# Mutating a minibinder against a Thermomonas homeodomain-like domain-containing protein

The target is a homeodomain-like domain-containing protein from Thermomonas, possibly a single domain of it.

Target sequence: MSQVIRELLDAGVTAEQVERLVTEMGGLSVYLPRQYDPARSAVCRDLTEVAGEQAARTLVQHYAGCRIVIPLGQAFMRERLRARIARMRAAGHSVPQIARTLRVHVRQVQRLLRETQDVVA

Starting binder: MEILYDKDGITAYRSRSLIQVAYKGKVYAYDGDIKTIDELLEQLEDAPKEVVEVAKKVFKKLQ

Predicted structure:
Amino acid sequence: MSQVIRELLDAGVTAEQVERLVTEMGGLSVYLPRQYDPARSAVCRDLTEVAGEQAARTLVQHYAGCRIVIPLGQAFMRERLRARIARMRAAGHSVPQIARTLRVHVRQVQRLLRETQDVVA
Amino acid sequence: MEILYDKDGITAYRSRSLIQVAYKGKVYAYDGDIKTIDELLEQLEDAPKEVVEVAKKVFKKLQ
């Protein structure tokens, strides 16, 4: 898992906010200003709109004056999907219902459920 | 999304408040509300010259 993502989660940014960040801004090379200032910095504004004020402040705190690449978050997003599938399965949903609800192919739902069982078992 | 430049393998577009320049598989974002070339150069300090030159052209175009 990316250090950037870990820093955000450790600062209390929600997993949902991190999801939005990596989905909407992943792969972008951005310059973080020396101070959090959404009135003067479009980077601060966009980060705040996408992932919330706490996320924007945390990135500025850690990377002030630096250019960073927003993580793609592929491993993080896979774990988020796995957790959603597991919760729906525990709630009694069928594999086809999970696939339809999460808009993921049935094969992928089955694969992620199998991987979860392999780890736990 | 508004396309602002698209030539020679370099594309610049606006998404939200940022201008994003795609070049050689990477995307460089900078503040679309900048007022001076000095601000632009600061935000693109480590970016390729080709990205900086396109960003300058876009900046002049938006004046």

All structures and binding effects here are computed rather than measured, with each verdict resting on how a model rates the predicted interface.

## E45K

The candidate carrying E45K ranks better than the starting design and becomes the current lead. The start has no reliable placement on the target, whereas the new loop lysine hydrogen bonds to the backbone of target G65. Lysine can donate a hydrogen bond to a carbonyl and glutamate cannot, which may help anchor the binder.

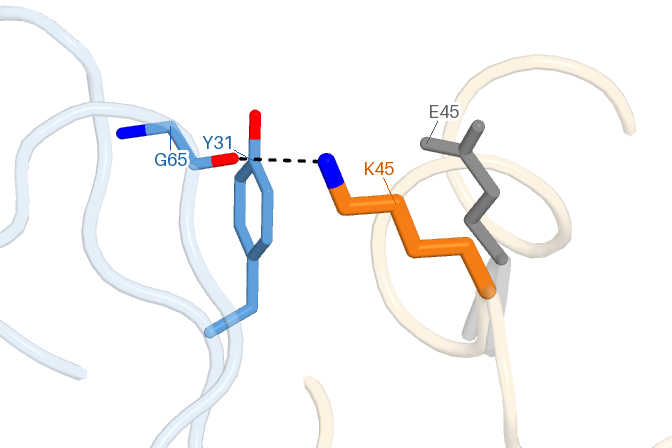
E45K near target Y31 and G65, with the old side chain gray, the new one orange and target residues blue. Throughout, dashed lines are the polar contacts of just the one model drawn; the text counts only contacts that most of the models share.

## L18V

Predicted binding is far weaker with L18V, so the mutation is dropped. Binder L18, on the third strand, rests against target A42, V43 and D46, and its backbone hydrogen bonds to that aspartate. With valine, the binder's position becomes uncertain. The shorter side chain probably cannot fill this helical patch.

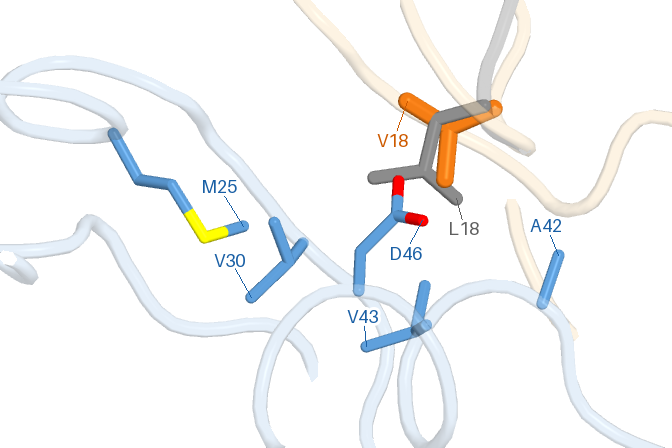
L18V beside target M25, V30, A42, V43 and D46.

## L18K

L18K ranks far worse, and the current lead keeps its leucine. No dependable complex emerges. Lysine has the length to reach target A42 and V43, but burying its charge against these nonpolar residues is likely costly.

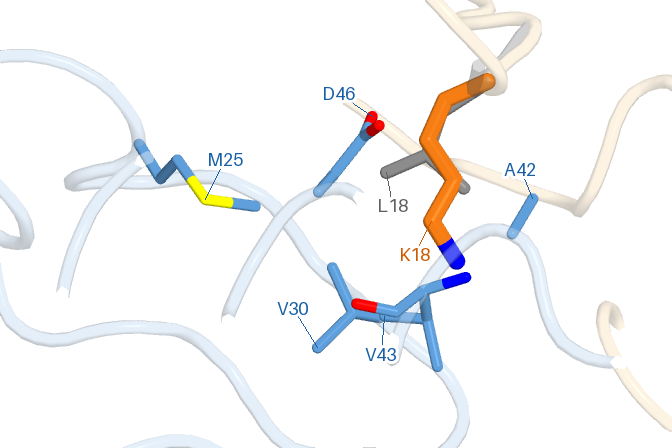
L18K laid onto the earlier design's pose, with target M25, V30, A42, V43 and D46.

## Q20L

Q20L leaves the ranking about level and is not adopted. Glutamine and leucine at this third-strand position both lie against target L28, so a more hydrophobic side chain brings no evident gain.

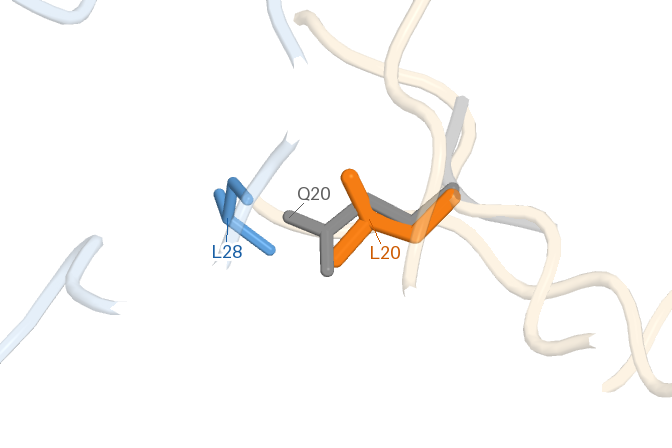
Q20L next to target L28.

## D31G

With D31G, the candidate is far superior by the score and takes over as the current lead. The aspartate, on the binder's fourth strand, leans on target A42 and hydrogen bonds to its backbone, while glycine only grazes that residue. Lost contacts do not explain a gain. Glycine may relieve crowding or avoid the cost of partly burying a charge.

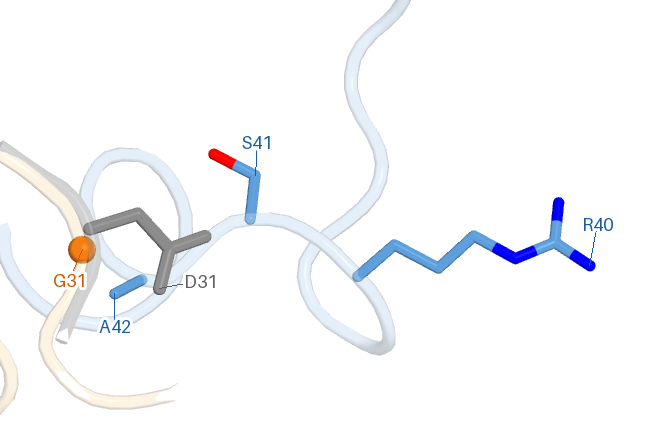
D31G with target R40, S41 and A42.

## L18F + E42Q

Together, L18F + E42Q are expected to hurt binding greatly, and neither is kept. In the current lead, binder L18 covers target A42, V43 and D46, while binder E42, in the first helix, touches and hydrogen bonds to target Y31. The double mutant has no trustworthy placement, and this candidate cannot apportion the loss between its mutations.

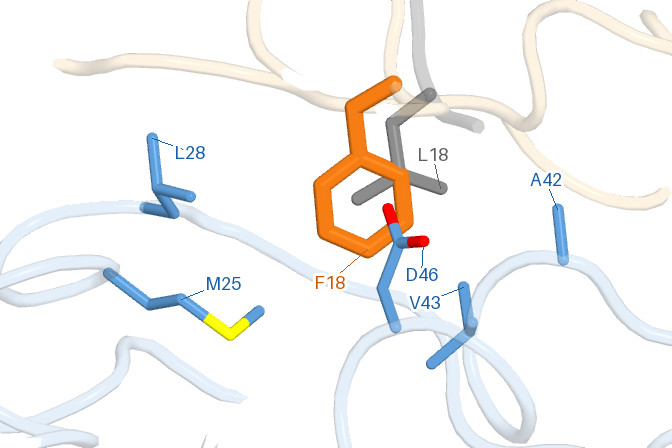
L18F among target M25, L28, A42, V43 and D46.

## L18R

L18R is far inferior by the score and is discarded. Leucine's contacts with target A42, V43 and D46 give way to an uncertain complex. Arginine could in principle pair with the aspartate, but its large, charged group seems as poorly suited to this spot as lysine's.

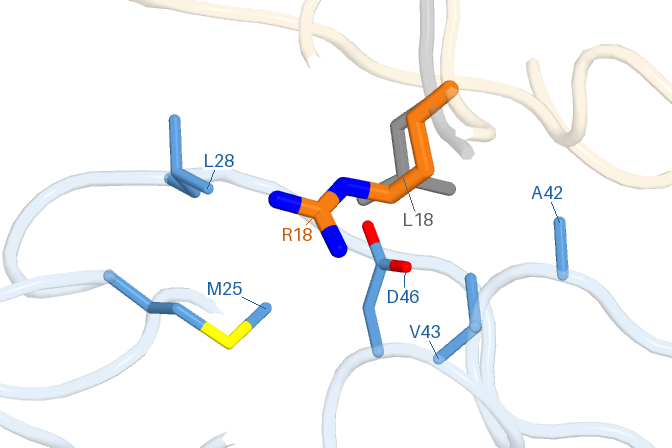
L18R laid onto the earlier design's pose, with target M25, L28, A42, V43 and D46.

## R16E

Predicted binding weakens sharply with R16E, so the arginine stays. From its loop, binder R16 forms salt bridges with target E24 and E49 and lies along target D46 and V50. Glutamate would face this acidic cluster with a like charge, which plausibly explains why the binder no longer docks convincingly.

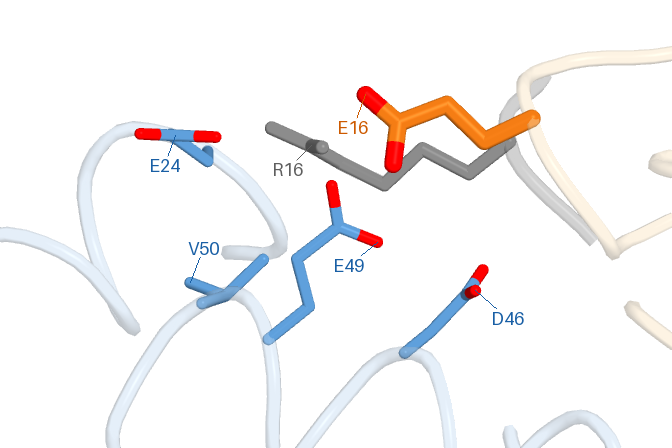
R16E laid onto the earlier design's pose, with target E24, D46, E49 and V50.

## S15K

S15K ranks better and joins the current lead. The loop serine only brushes target D46, and the lysine lightly touches both target E24 and D46. Such faint contacts explain little, though extra positive charge near the acidic cluster may be favorable.

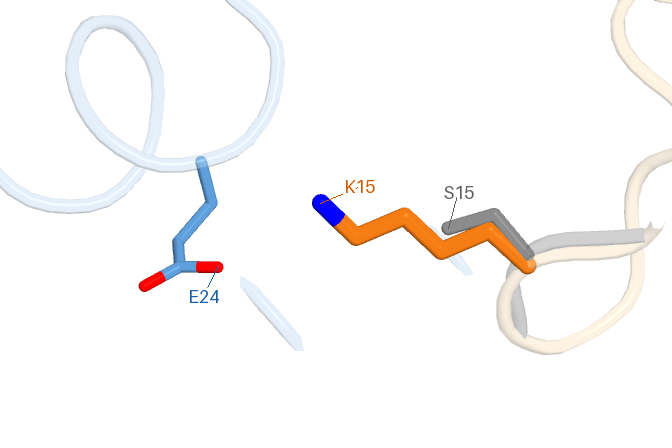
S15K near target E24.

## E42R

The score is essentially unchanged by E42R, and the current lead stands. Arginine still rests against target Y31 but lacks the glutamate's hydrogen bond to it. Neither that bond nor a negative charge appears essential at this helix position.

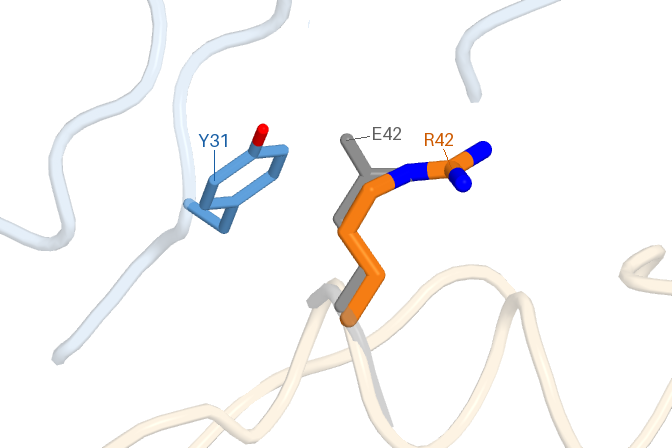
E42R beside target Y31.

## L18K, with G31 and K15 in the binder

In this background, L18K again ranks far worse and is set aside. Replacing the leucine that meets target A42, V43 and D46 leaves the docking unresolved. The mutations adopted in between do not make a charge tolerable here.

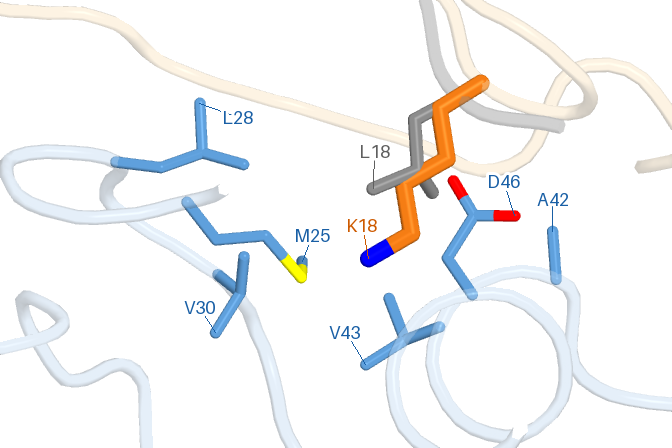
L18K laid onto the earlier design's pose, with target M25, L28, V30, A42, V43 and D46.

## D33M

D33M is expected to hurt considerably and is not carried forward. The binder's loop aspartate forms a salt bridge with target R45. Methionine instead spreads across target R40, S41, A42 and R45, and the backbone of binder L18 gains a hydrogen bond to target D46. Broader contact apparently cannot replace the charge pairing on this arginine-rich stretch.

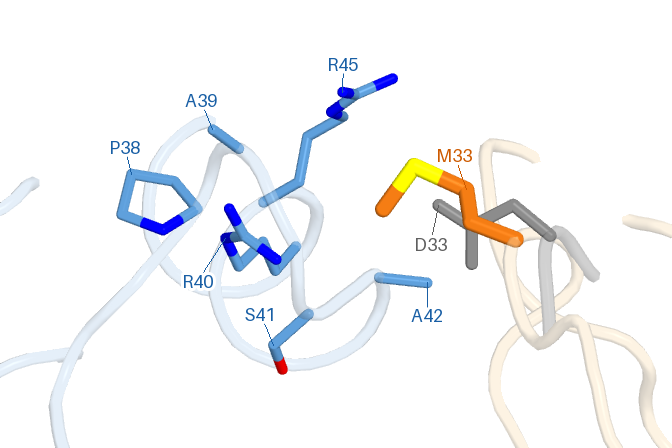
D33M with target P38, A39, R40, S41, A42 and R45.

## E42F

Predicted binding is weaker for E42F, leaving the current lead in place. Phenylalanine touches target Y31 without the glutamate's hydrogen bond, but arginine lost that bond at no evident cost. More telling, binder Q43 and K45 lose contact with the tyrosine, and binder K45 loses its bond to the target G65 backbone.

The rigid ring may displace these neighbors. A new salt bridge from binder K15 to target E24 and a hydrogen bond from the binder L18 backbone to target D46 do not compensate.

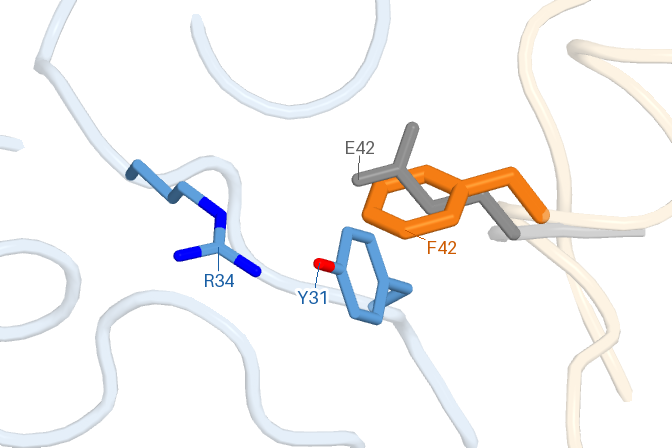
E42F near target Y31 and R34.

## Q20P + E42K

The Q20P + E42K candidate is superior by the score, and both mutations enter the current lead. Proline keeps the glutamine's contact with target L28, while lysine stays against target Y31 without the glutamate's hydrogen bond. Elsewhere, binder K15 gains a hydrogen bond to the target E24 backbone, binder L18 parts from target D46, and binder Y28 parts from target S29.

These changes suggest a small resettling of the interface. Neither mutation is tested alone, so the credit belongs to the pair.

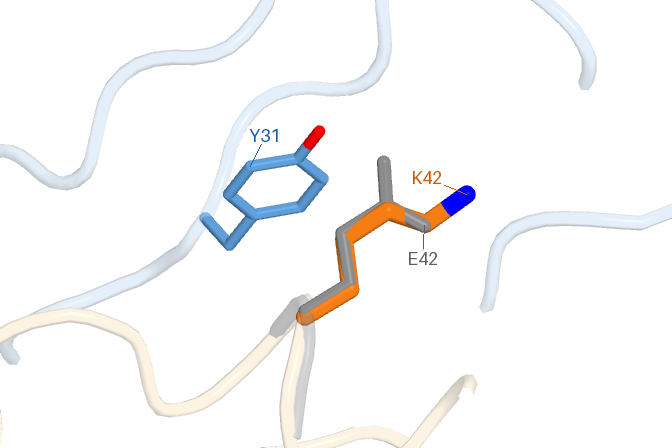
E42K next to target Y31.

## L18F

On its own, L18F ranks far worse and is rejected. Leucine now sits against target A42 and V43, whereas phenylalanine yields no credible docking. The ring is probably too bulky or the wrong shape. This mutation could also account for the earlier loss with L18F + E42Q, although the background differs.

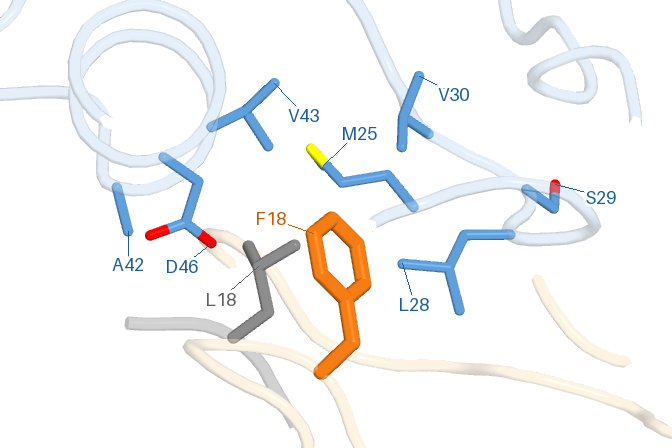
L18F among target M25, L28, S29, V30, A42, V43 and D46.

## S17K

S17K makes predicted binding much weaker, so the serine remains. This loop residue nestles against target A42 and hydrogen bonds to target D46 through both side chain and backbone. Lysine keeps the backbone bond, lies along target R45 and D46, and forms a salt bridge with target E49.

However, the serine's side-chain bond and contact with target A42 disappear, as does the bond from binder K45 to target G65. A small, close-fitting polar group seems worth more here than another charge pair.

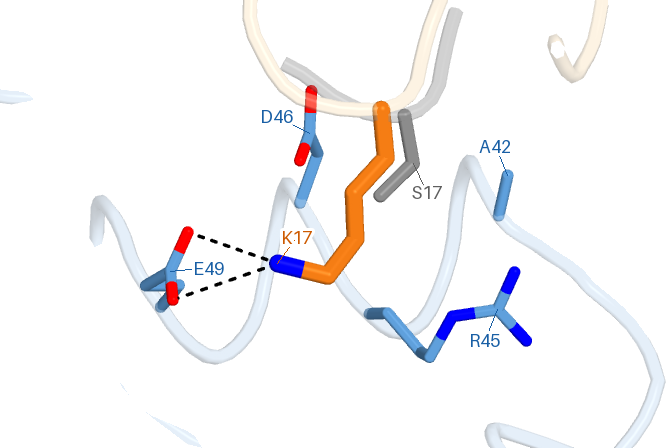
S17K with target A42, R45, D46 and E49.

## A29V

The A29V candidate is far inferior by the score and is not retained. Binder A29, on the fourth strand, makes a backbone-to-backbone hydrogen bond with target S29, and its backbone also bonds to target R67. Valine touches target L28 and S29 but loses those bonds, and the binder shifts.

Binder K15 and L18 now meet target L28, and binder D33 bonds to target S41. Meanwhile, binder R16 loses its salt bridge to target E24, and binder L18 leaves target A42 and V43. The branched side chain probably crowds the strand pairing and pushes these anchors out of place.

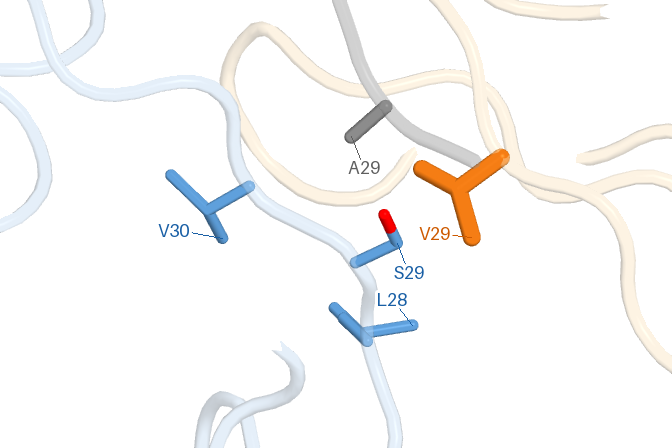
A29V beside target L28, S29 and V30.

## The final design and what the target favors

The best design overall carries S15K + Q20P + D31G + E42K + E45K. It ranks far better than the start, and its interface is predicted with confidence.

Final binder: MEILYDKDGITAYRKRSLIPVAYKGKVYAYGGDIKTIDELLKQLKDAPKEVVEVAKKVFKKLQ

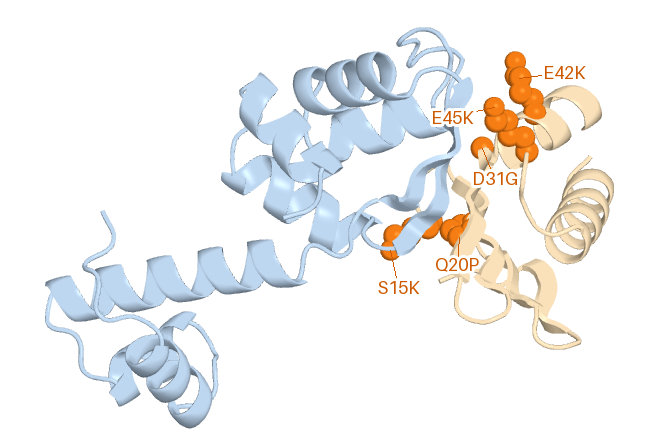
The final complex, with the target pale blue, the binder pale orange and side chains that differ from the start as orange spheres.

The predictions favor a binder that pairs a strand with the target's own, using the backbones of binder V27 and A29 against target S29. Alanine is preferred to valine at binder position 29, and glycine to aspartate at 31. Binder position 18 calls for leucine against target A42 and V43, since the shorter, aromatic and charged replacements all fare far worse. Binder P20 and V27 add nonpolar contact with target L28.

Around this core, the predictions favor matched charges and well-placed hydrogen bonds. Binder R16, supported by K15, faces the target's acidic cluster, while the small binder S17 bonds to target D46 and binder D33 pairs with target R45. Binder K42, Q43 and K45 gather around target Y31, with the last reaching the target G65 backbone. Binder position 42 accepts flexible side chains of either charge more readily than phenylalanine.

The changes to avoid, by these predictions, are replacing binder L18, reversing the charge at binder position 16, giving up the salt bridge at 33, and adding bulk at 17 or 29, even when the larger residue brings new contacts.